Reading a predicted nanobody interface on a DUF2384 protein, one substitution at a time

The target is a DUF2384 domain-containing protein from Alcaligenaceae, and the sequence shown may be only one domain of it. The binder is a nanobody, a single antibody domain that reaches its target mostly through three loops, CDR1, CDR2 and CDR3. The site is largely helical, with one short loop at its edge. It offers greasy side chains and small alanines, along with a few acidic residues.

Target sequence: MTESQRVSSIKAGLQTIWADAIKNAFEVSSPNMLVLMNLSSSTLERRRKSAQPLDLVASERLDRIASVALMAEGVFEDQEAAARWMSSSNVALGGDAPVMLCETELGARQVRRVLNALEWGGVV
Starting nanobody sequence: QVQLQESGGGLVQAGGSLRLSCAASGNIDSFYSVGWYRQAPGKEREFVAGILEGLKLYADSVKGRFTISRDNAKNTVYLQMNSLKPEDTAVYYCAASLDRYSPLYWGQGTQVTVSS

Computed backbone of the complex, before any changes:
């Protein structure tokens, strides 16, 4: 591996530990976590053991989840309430959990729209 | 380059508390990610707690006992460790990245020892 290839590999994306942390924080099922990361369970385990970072797509999805979750924390002013909201089926979102909608930018946009509406009506 | 300096480790009785600090040097005002990891003798380094773009995340083994926080004016990250147990004994490392694509930069570690 050339110096350039090694540097590029190191900079490719987030470490698997952040995927694990997000999974636990938002109670994402193992099958759904594999969907978010677009990986097989065997590939994920191999990357975890070798400390290999996630690819760009998975990293962007986790980054998007973190960004939306932080917005939710601002709206609810309670980290646990925000986490429950992110992980729970939501009628305003067609029954999907907000965390899973963040798989796509379009889904995340819908989640942000609902959070904005809650902030508009919510007085804490 | 990022330089990280941990402090605050020591010996404490089970049930006690310690506060670890991770001070950054150089030209960094904020991190994309920063976290605490620990490594007990004979074990692999494991994630403890971290901040990813402002979102605080914890390993299950420390939830409810440890609290991570950040003082942006001091460019310092803290780990408040309460209700310490002997299994929390380890060298604690601070690690950070400047952006999503940057490698992790590691501190030198600080020893935490919890006696029964």
């Amino acid at each position: 591996m050339t110096e350039s290839q090694r540097v590029s590999s190191i900079k490719a994306g987030l470490q698997t530990i952040w995927a694990d942390a997000i999974k636990n924080a938002f109670e994402v099922s193992s099958p759904n976590m594999l969907v978010l990361m677009n990986l097989s369970s065997s590939t994920l385990e191999r990357r975890r053991k070798s400390a290999q970072p996630l690819d760009l797509v998975a990293s962007e999805r986790l980054d998007r989840i973190a960004s939306v979750a932080l917005m939710a924390e601002g709206v609810f002013e309670d980290q646990e309430a925000a986490a429950r909201w992110m992980s729970s089926s939501n009628v305003a979102l067609g029954g999907d959990a907000p965390v899973m909608l963040c798989e796509t930018e379009l889904g995340a946009r819908q989640v942000r729209r609902v959070l904005n509406a809650l902030e508009w009506g919510g007085v804490v | 380059q990022v330089q990280l300096q941990e402090s605050g480790g020591g010996l404490v009785q089970a049930g006690g508390s310690l506060r670890l600090s991770c001070a950054a040097s150089g030209n960094i005002d904020s991190f994309y990610s920063v976290g605490w990891y620990r490594q007990a003798p004979g074990k692999e380094r494991e994630f403890v707690a971290g901040i990813l773009e402002g979102l605080k995340l914890y390993a299950d083994s420390v939830k409810g006992r440890f609290t991570i926080s950040r003082d942006n004016a001091k460019n310092t990250v803290y780990l408040q460790m309460n209700s310490l147990k002997p299994e929390d004994t380890a060298v604690y490392y601070c690690a950070a990245s400047l952006d999503r694509y940057s490698p992790l930069y590691w501190g030198q570690g600080t020893q935490v020892t919890v006696s029964s």

Residues are numbered sequentially along each chain as shown. On the target, the helices present I17, W18, A21, I22, F26, L56, A66, A69 and L70, with the acidic residues E60 and D63 nearby, while A12, G13 and L14 form the loop. On the starting nanobody, CDR1 places Y32 against target L14 and D63, and S33 against W18. Framework residues Y37 and F47 cover I17, with F47 also on W18 and A21. In CDR2, L52, L55 and L57 sit on the greasy surface, E53 lies close to D63, and K56 makes a backbone H-bond to Q79. In CDR3, R100 forms a salt bridge with D63, and Y101 rests on K11 and L56.

All structures and all changes in binding described here are computed by a structure prediction model; none is measured in a lab. Each mutant carries a substitution in the template, meaning the best design so far.

1. Problem: Y32 sits in CDR1. The substitution Y32T replaces a large aromatic side chain with a small polar one. What happens to predicted binding? Solution: Predicted binding is much weaker, and the template stays as it is. In the template, Y32 packs against target L14 and D63 and also H-bonds to D63. In the mutant, T32 keeps no steady contact with the target. The likely reason is size: threonine is probably too small to replace what the tyrosine provides.

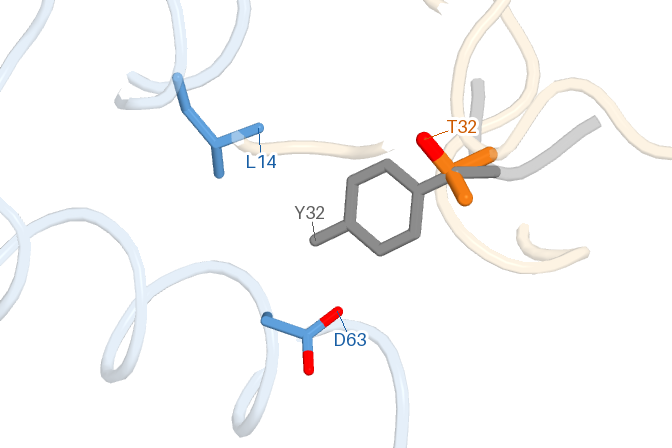
Close-up of Y32T, with the old side chain in gray, the new one in orange and target residues L14 and D63 in blue. Only one of the repeated predictions is pictured each time, with dashes for its possible hydrogen bonds; the text follows the consensus of the predictions, so the two can differ.

2. Problem: Next to it in CDR1 is S33, a small polar residue. The substitution S33Y puts a bulky aromatic ring there. How does the interface respond? Solution: Predicted binding is greatly reduced, so the template is kept. S33 packs on target W18 in the template. For the mutant, the model does not settle on a reliable placement of the nanobody, so there are no new contacts to interpret. A plausible inference is that tyrosine is too large for this position.

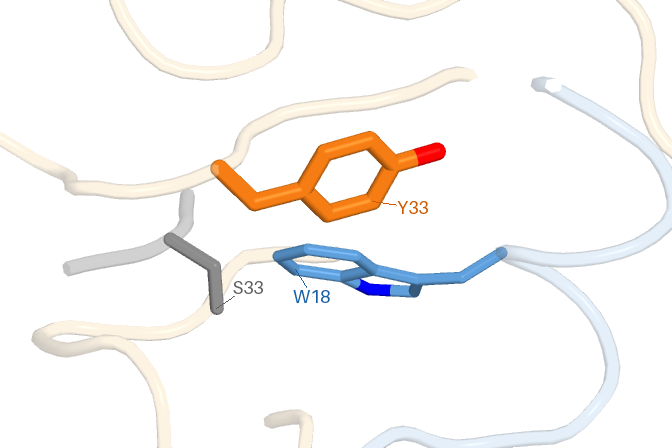
Close-up of S33Y, with target residue W18 drawn.

3. Problem: The same serine can instead become a long, positively charged residue, S33R. Does the charge change the picture near an acidic target residue? Solution: Predicted binding is weaker, and the template does not change. R33 gives up W18 but packs on L14 and forms a salt bridge with D63, and the nanobody's E53 now packs on D63 and A66. Meanwhile Y32 loses its packing on L14 and D63, and R100 loses S59. The new charge pairing is favorable in itself, but it seems not to repay the disturbance to its neighbors.

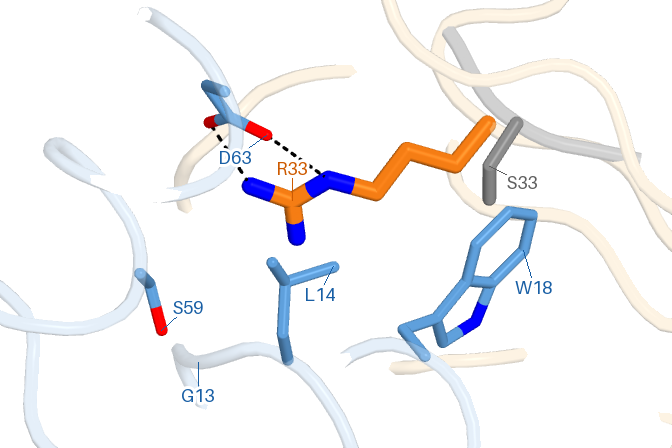
Close-up of S33R, with target residues G13, L14, W18, S59 and D63 drawn.

4. Problem: L104 lies in CDR3. The substitution L104F exchanges one greasy side chain for a larger, aromatic one. Does predicted binding move? Solution: It is essentially unchanged, and the template carries on without the substitution. L104 only grazes target Q15, whereas F104 packs on Q15, I17 and W18. More contact brings no predicted gain here, and the contacts alone do not explain why.

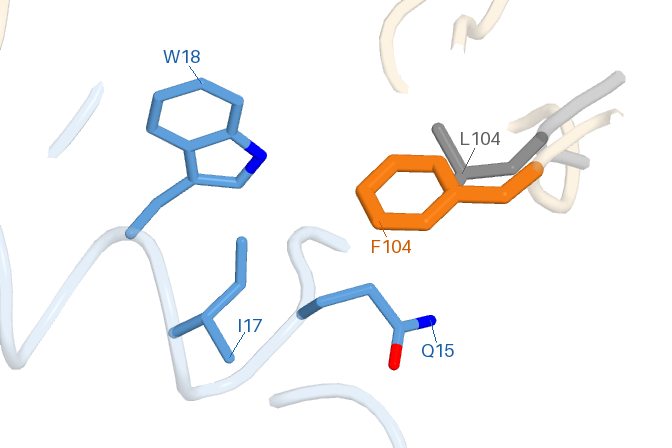
Close-up of L104F, with target residues Q15, I17 and W18 drawn.

5. Problem: Back at position 33 in CDR1, the substitution S33T keeps the hydroxyl group and adds a single methyl group. What does that small change do? Solution: Predicted binding is improved, and S33T becomes part of the template. T33 still packs on target W18, just as S33 does, and L52 in CDR2 now also packs on L14. The extra methyl probably adds a little greasy surface while staying small enough for the position.

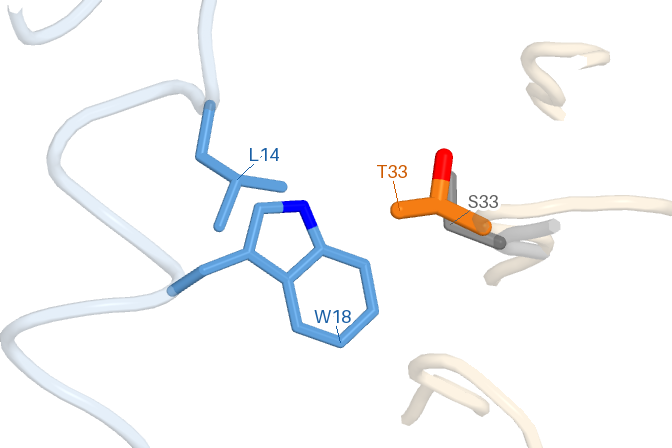
Close-up of S33T, with target residues L14 and W18 drawn.

6. Problem: E53 in CDR2 is negatively charged. The substitution E53R reverses that charge and lengthens the side chain. How does the target react? Solution: Predicted binding is stronger, and the new template carries R53 as well as T33. E53 sits close to D63, a residue of like charge. R53 instead forms a salt bridge with D63 and packs on D63, A66 and S67. R100 also gains packing on D63, though it loses a backbone H-bond with G13. Replacing repulsion with attraction is the likely source of the gain.

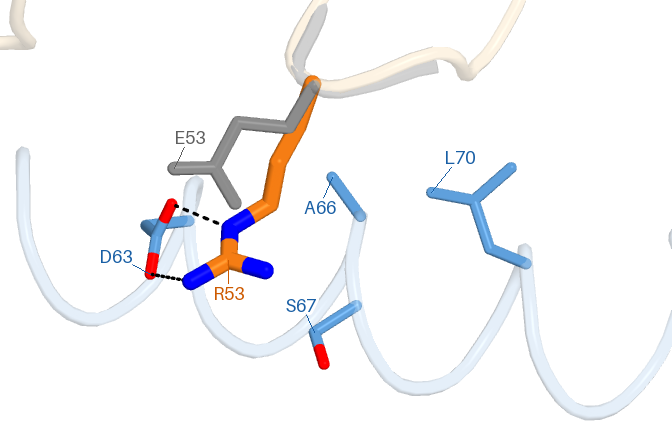
Close-up of E53R, with target residues D63, A66, S67 and L70 drawn.

7. Problem: R100 in CDR3 is the other arginine close to the acidic part of the site. The substitution R100V makes it short, greasy and uncharged. Is the charge still needed? Solution: Predicted binding is weaker, so R100 stays in the template. R100 packs on target S59, E60 and D63 and holds a salt bridge with D63. V100 keeps S59 and picks up L14, but loses E60, D63 and the salt bridge. A neutral side chain cannot pair with an acidic one, which probably accounts for the loss.

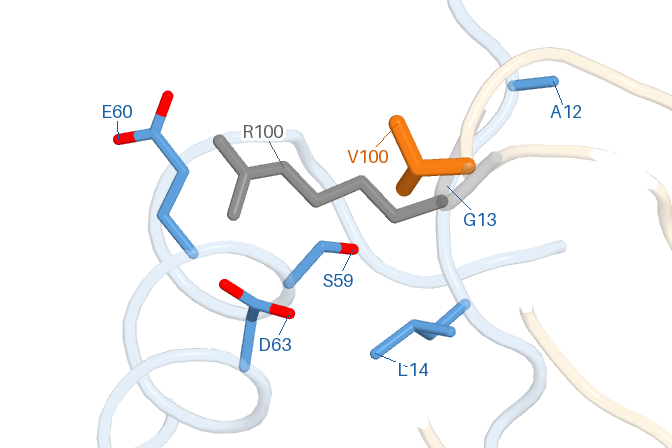
Close-up of R100V, with target residues A12, G13, L14, S59, E60 and D63 drawn.

8. Problem: Y101 follows R100 in CDR3. The substitution Y101F removes only the hydroxyl group and leaves the ring. Does that hydroxyl matter? Solution: Predicted binding is about the same, and the template keeps Y101. The tyrosine packs on target L56 and S59. The phenylalanine holds on to L56, drops S59, and adds the loop residues A12 and G13. The hydroxyl therefore seems dispensable in this model.

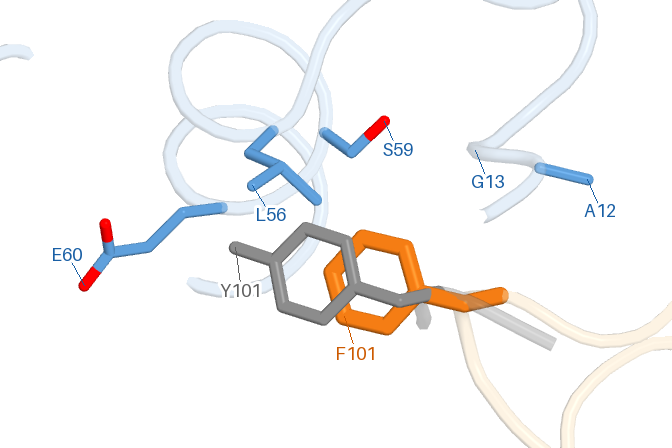
Close-up of Y101F, with target residues A12, G13, L56, S59 and E60 drawn.

9. Problem: At the same CDR3 position, Y101H brings in a smaller, more polar ring. What follows? Solution: No clear change in predicted binding appears, and the template stays put. Y101 packs on L56 and S59, while H101 packs on A12 alone. Nearby, R100 gains a backbone H-bond with G13 but loses its packing on D63. These shifts may offset one another, though the contacts cannot prove it.

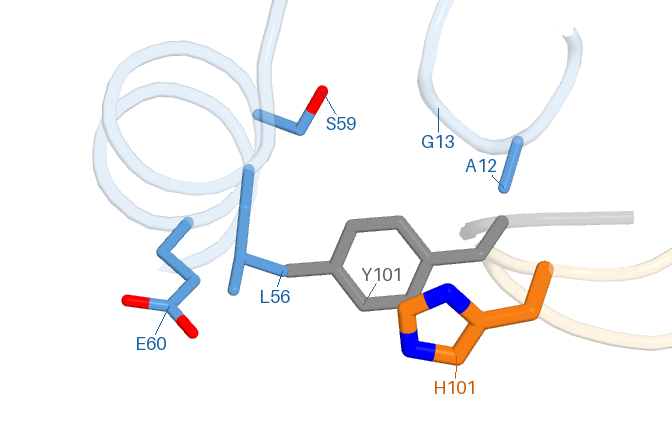
Close-up of Y101H, with target residues A12, G13, L56, S59 and E60 drawn.

10. Problem: Y58 closes CDR2. The substitution Y58F again takes away a hydroxyl group and keeps the ring. Does the model notice? Solution: Predicted binding is unchanged, and the template retains Y58. The tyrosine has no steady contact with the target, and F58 merely brushes Q79. With so little contact on either side of the exchange, a flat result is unsurprising.

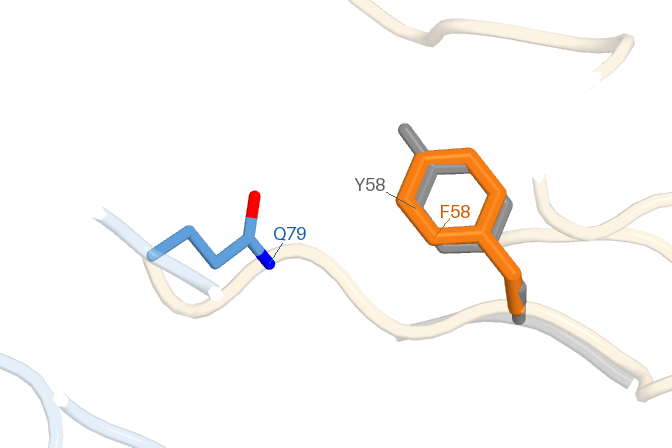
Close-up of Y58F, with target residue Q79 drawn.

11. Problem: L55 is a greasy residue in CDR2. The substitution L55G removes its whole side chain. How much does the interface depend on it? Solution: Predicted binding is far weaker, and L55 remains in the template. The leucine packs on target F26, A66, A69 and L70. In the mutant, the nanobody has no dependable predicted placement, so its contacts cannot be read. Glycine has no side chain to cover this greasy patch, which is the probable cause.

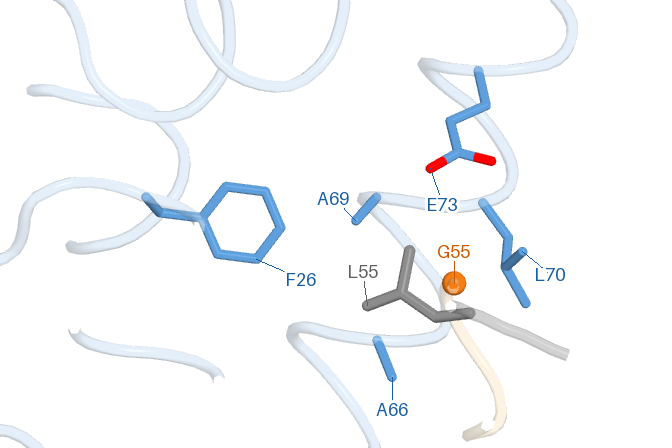
Close-up of L55G, the variant laid onto the earlier design's pose, with target residues F26, A66, A69, L70 and E73 drawn.

12. Problem: Position 104 in CDR3 returns, this time with L104P, which swaps leucine for the more compact proline. What becomes of predicted binding? Solution: It is improved, and P104 joins T33 and R53 in the template. L104 packs on target Q15, whereas P104 has no steady contact of its own. Elsewhere, L52 and L57 in CDR2 both begin to pack on I22. That added greasy contact may contribute, but nothing at position 104 itself explains the gain.

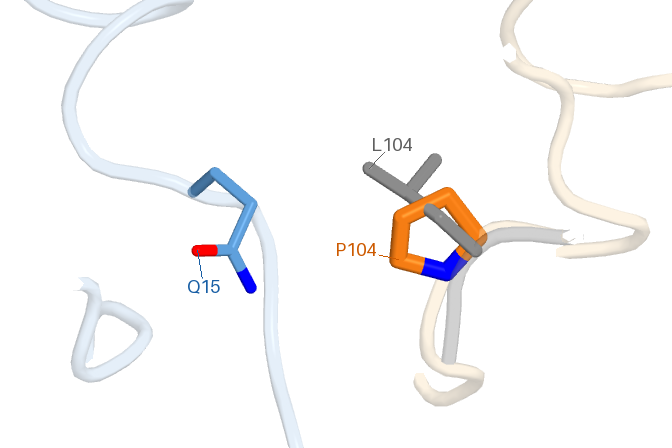
Close-up of L104P, with target residue Q15 drawn.

13. Problem: V34 lies in CDR1, beside T33. The substitution V34M installs a longer, more flexible greasy side chain. Does the extra length help or hurt? Solution: Neither, since predicted binding is unchanged and V34 stays in the template. Both the valine and the methionine only skim target W18. The position appears to sit at the margin of the interface, where this difference in size counts for little.

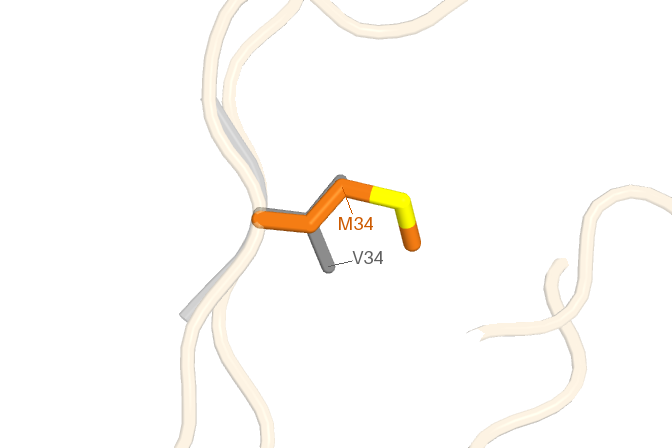
Close-up of V34M, where no target residue is close enough to be drawn.

14. Problem: Y101 in CDR3 can also lose its ring altogether. What does Y101S, a small polar replacement, do? Solution: Predicted binding stays level, and the template is not altered. In the current template Y101 packs on target L56. S101 leaves L56 and has only slight contact with A12 and G13. The aromatic ring looks dispensable here, even though it does touch the target.

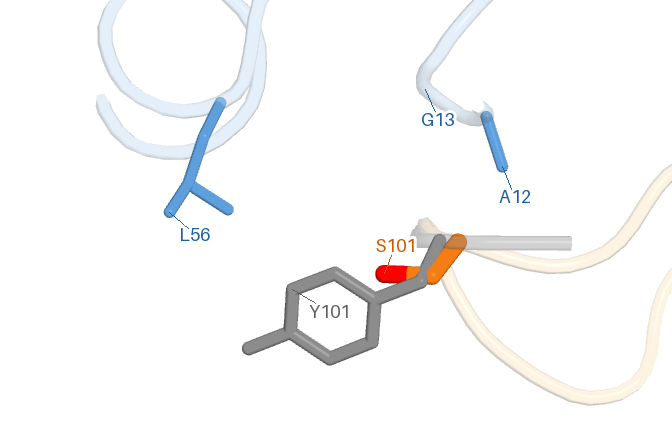
Close-up of Y101S, with target residues A12, G13 and L56 drawn.

15. Problem: R53 in CDR2 is now part of the template. The substitution R53Y trades its positive charge for an aromatic ring. Can the ring take over? Solution: Predicted binding is reduced, and R53 is kept. The arginine packs on target D63, A66 and S67 and forms a salt bridge with D63. Y53 holds only S67, and R100 loses its packing on L14 as well. The missing charge is a likely reason, since tyrosine cannot form that salt bridge.

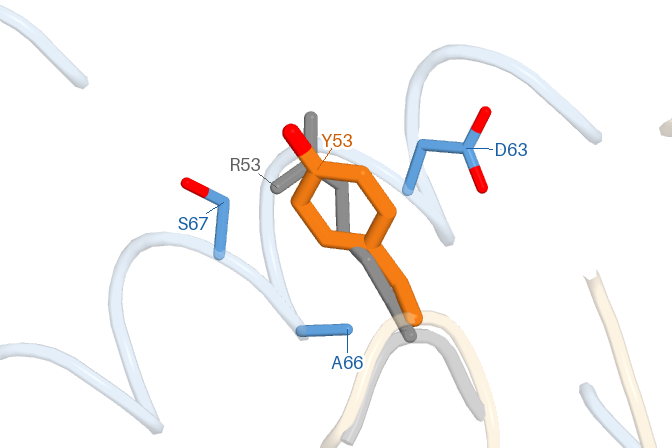
Close-up of R53Y, with target residues D63, A66 and S67 drawn.

16. Problem: L57 is another greasy residue of CDR2. The substitution L57G strips it to the backbone. What does the model expect? Solution: Much weaker binding is predicted, and the template keeps L57. The leucine packs on target W18, A21 and I22, while G57 just grazes A21. The effect spreads: F47 loses W18, L52 loses I22 and L55 loses L70, with only a new contact between Y101 and A12 in return. Losing a greasy side chain probably leaves this patch poorly covered.

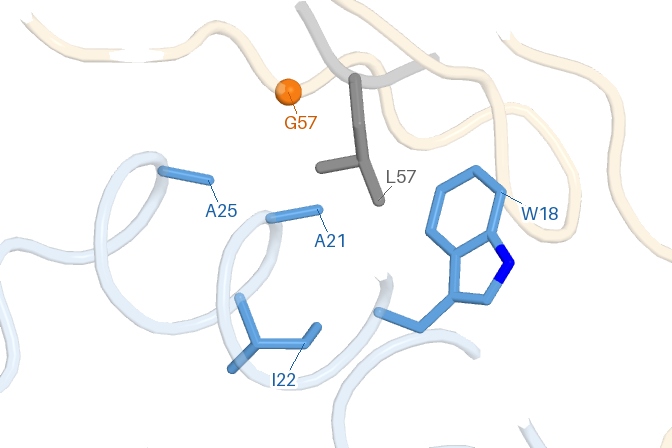
Close-up of L57G, with target residues W18, A21, I22 and A25 drawn.

17. Problem: At position 101 in CDR3, Y101R introduces a long, positively charged side chain. Does it alter the balance? Solution: Predicted binding is unchanged, so the template keeps its tyrosine. Y101 packs on target L56, and so does R101. With the same partner held by a very different side chain, the charge seems to bring neither benefit nor harm at this spot.

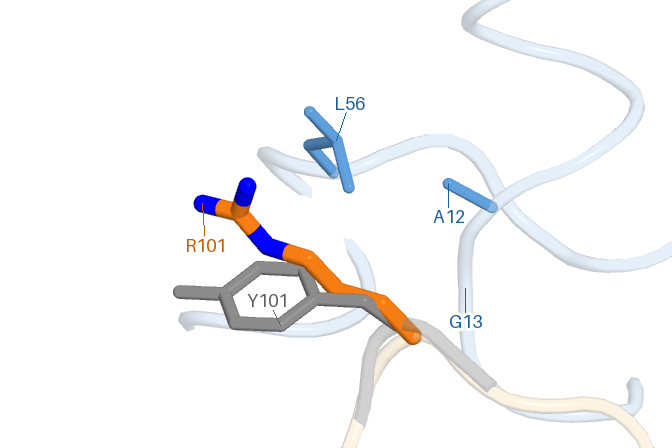
Close-up of Y101R, with target residues A12, G13 and L56 drawn.

The best design overall is therefore the starting nanobody with S33T, E53R and L104P, and its predicted binding is far stronger than that of the start.

Final nanobody sequence: QVQLQESGGGLVQAGGSLRLSCAASGNIDSFYTVGWYRQAPGKEREFVAGILRGLKLYADSVKGRFTISRDNAKNTVYLQMNSLKPEDTAVYYCAASLDRYSPPYWGQGTQVTVSS

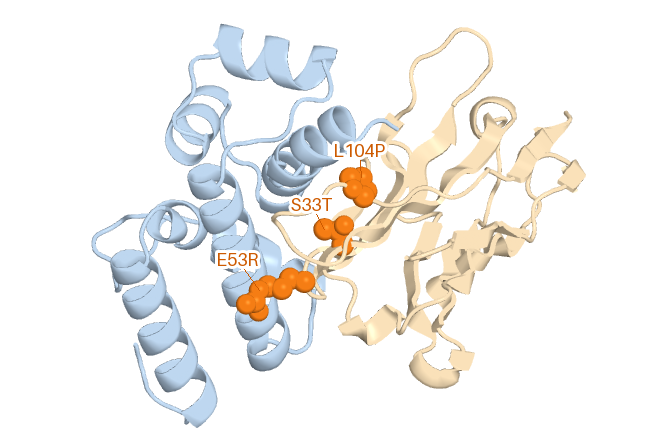
The whole final complex, with the target in pale blue, the binder in pale orange, and the side chains that differ from the start as orange spheres.

What this target wants from a binder

The predictions favor a greasy CDR2 laid over the target's helices. L55 covers F26, A66, A69 and L70, and L57 covers W18, A21 and I22. Cutting either back to glycine costs a great deal of predicted binding, so both positions call for a sizeable greasy side chain. L52, Y37 and F47 touch the same surface, but no substitution tests them.

Around D63, the predictions favor positive charge at two places, R53 in CDR2 and R100 in CDR3. A glutamate at 53 is best avoided, and neither tyrosine at 53 nor valine at 100 makes up for the arginine. Charge alone is not enough, however: an arginine at 33 also reaches D63, yet predicted binding falls.

In CDR1, position 32 favors a tyrosine that can both pack and H-bond, with threonine a poor stand-in. Position 33, facing W18, favors a small side chain; threonine does better than serine, while tyrosine and arginine do worse.

Other positions are more forgiving. Position 101 accepts phenylalanine, histidine, serine or arginine with no clear change, and the single substitutions at 34 and 58 are equally quiet. At 104, phenylalanine adds contacts without benefit, while proline helps without touching the target steadily. Counting contacts is therefore not a safe guide by itself, and whether any of these designs truly binds remains unknown.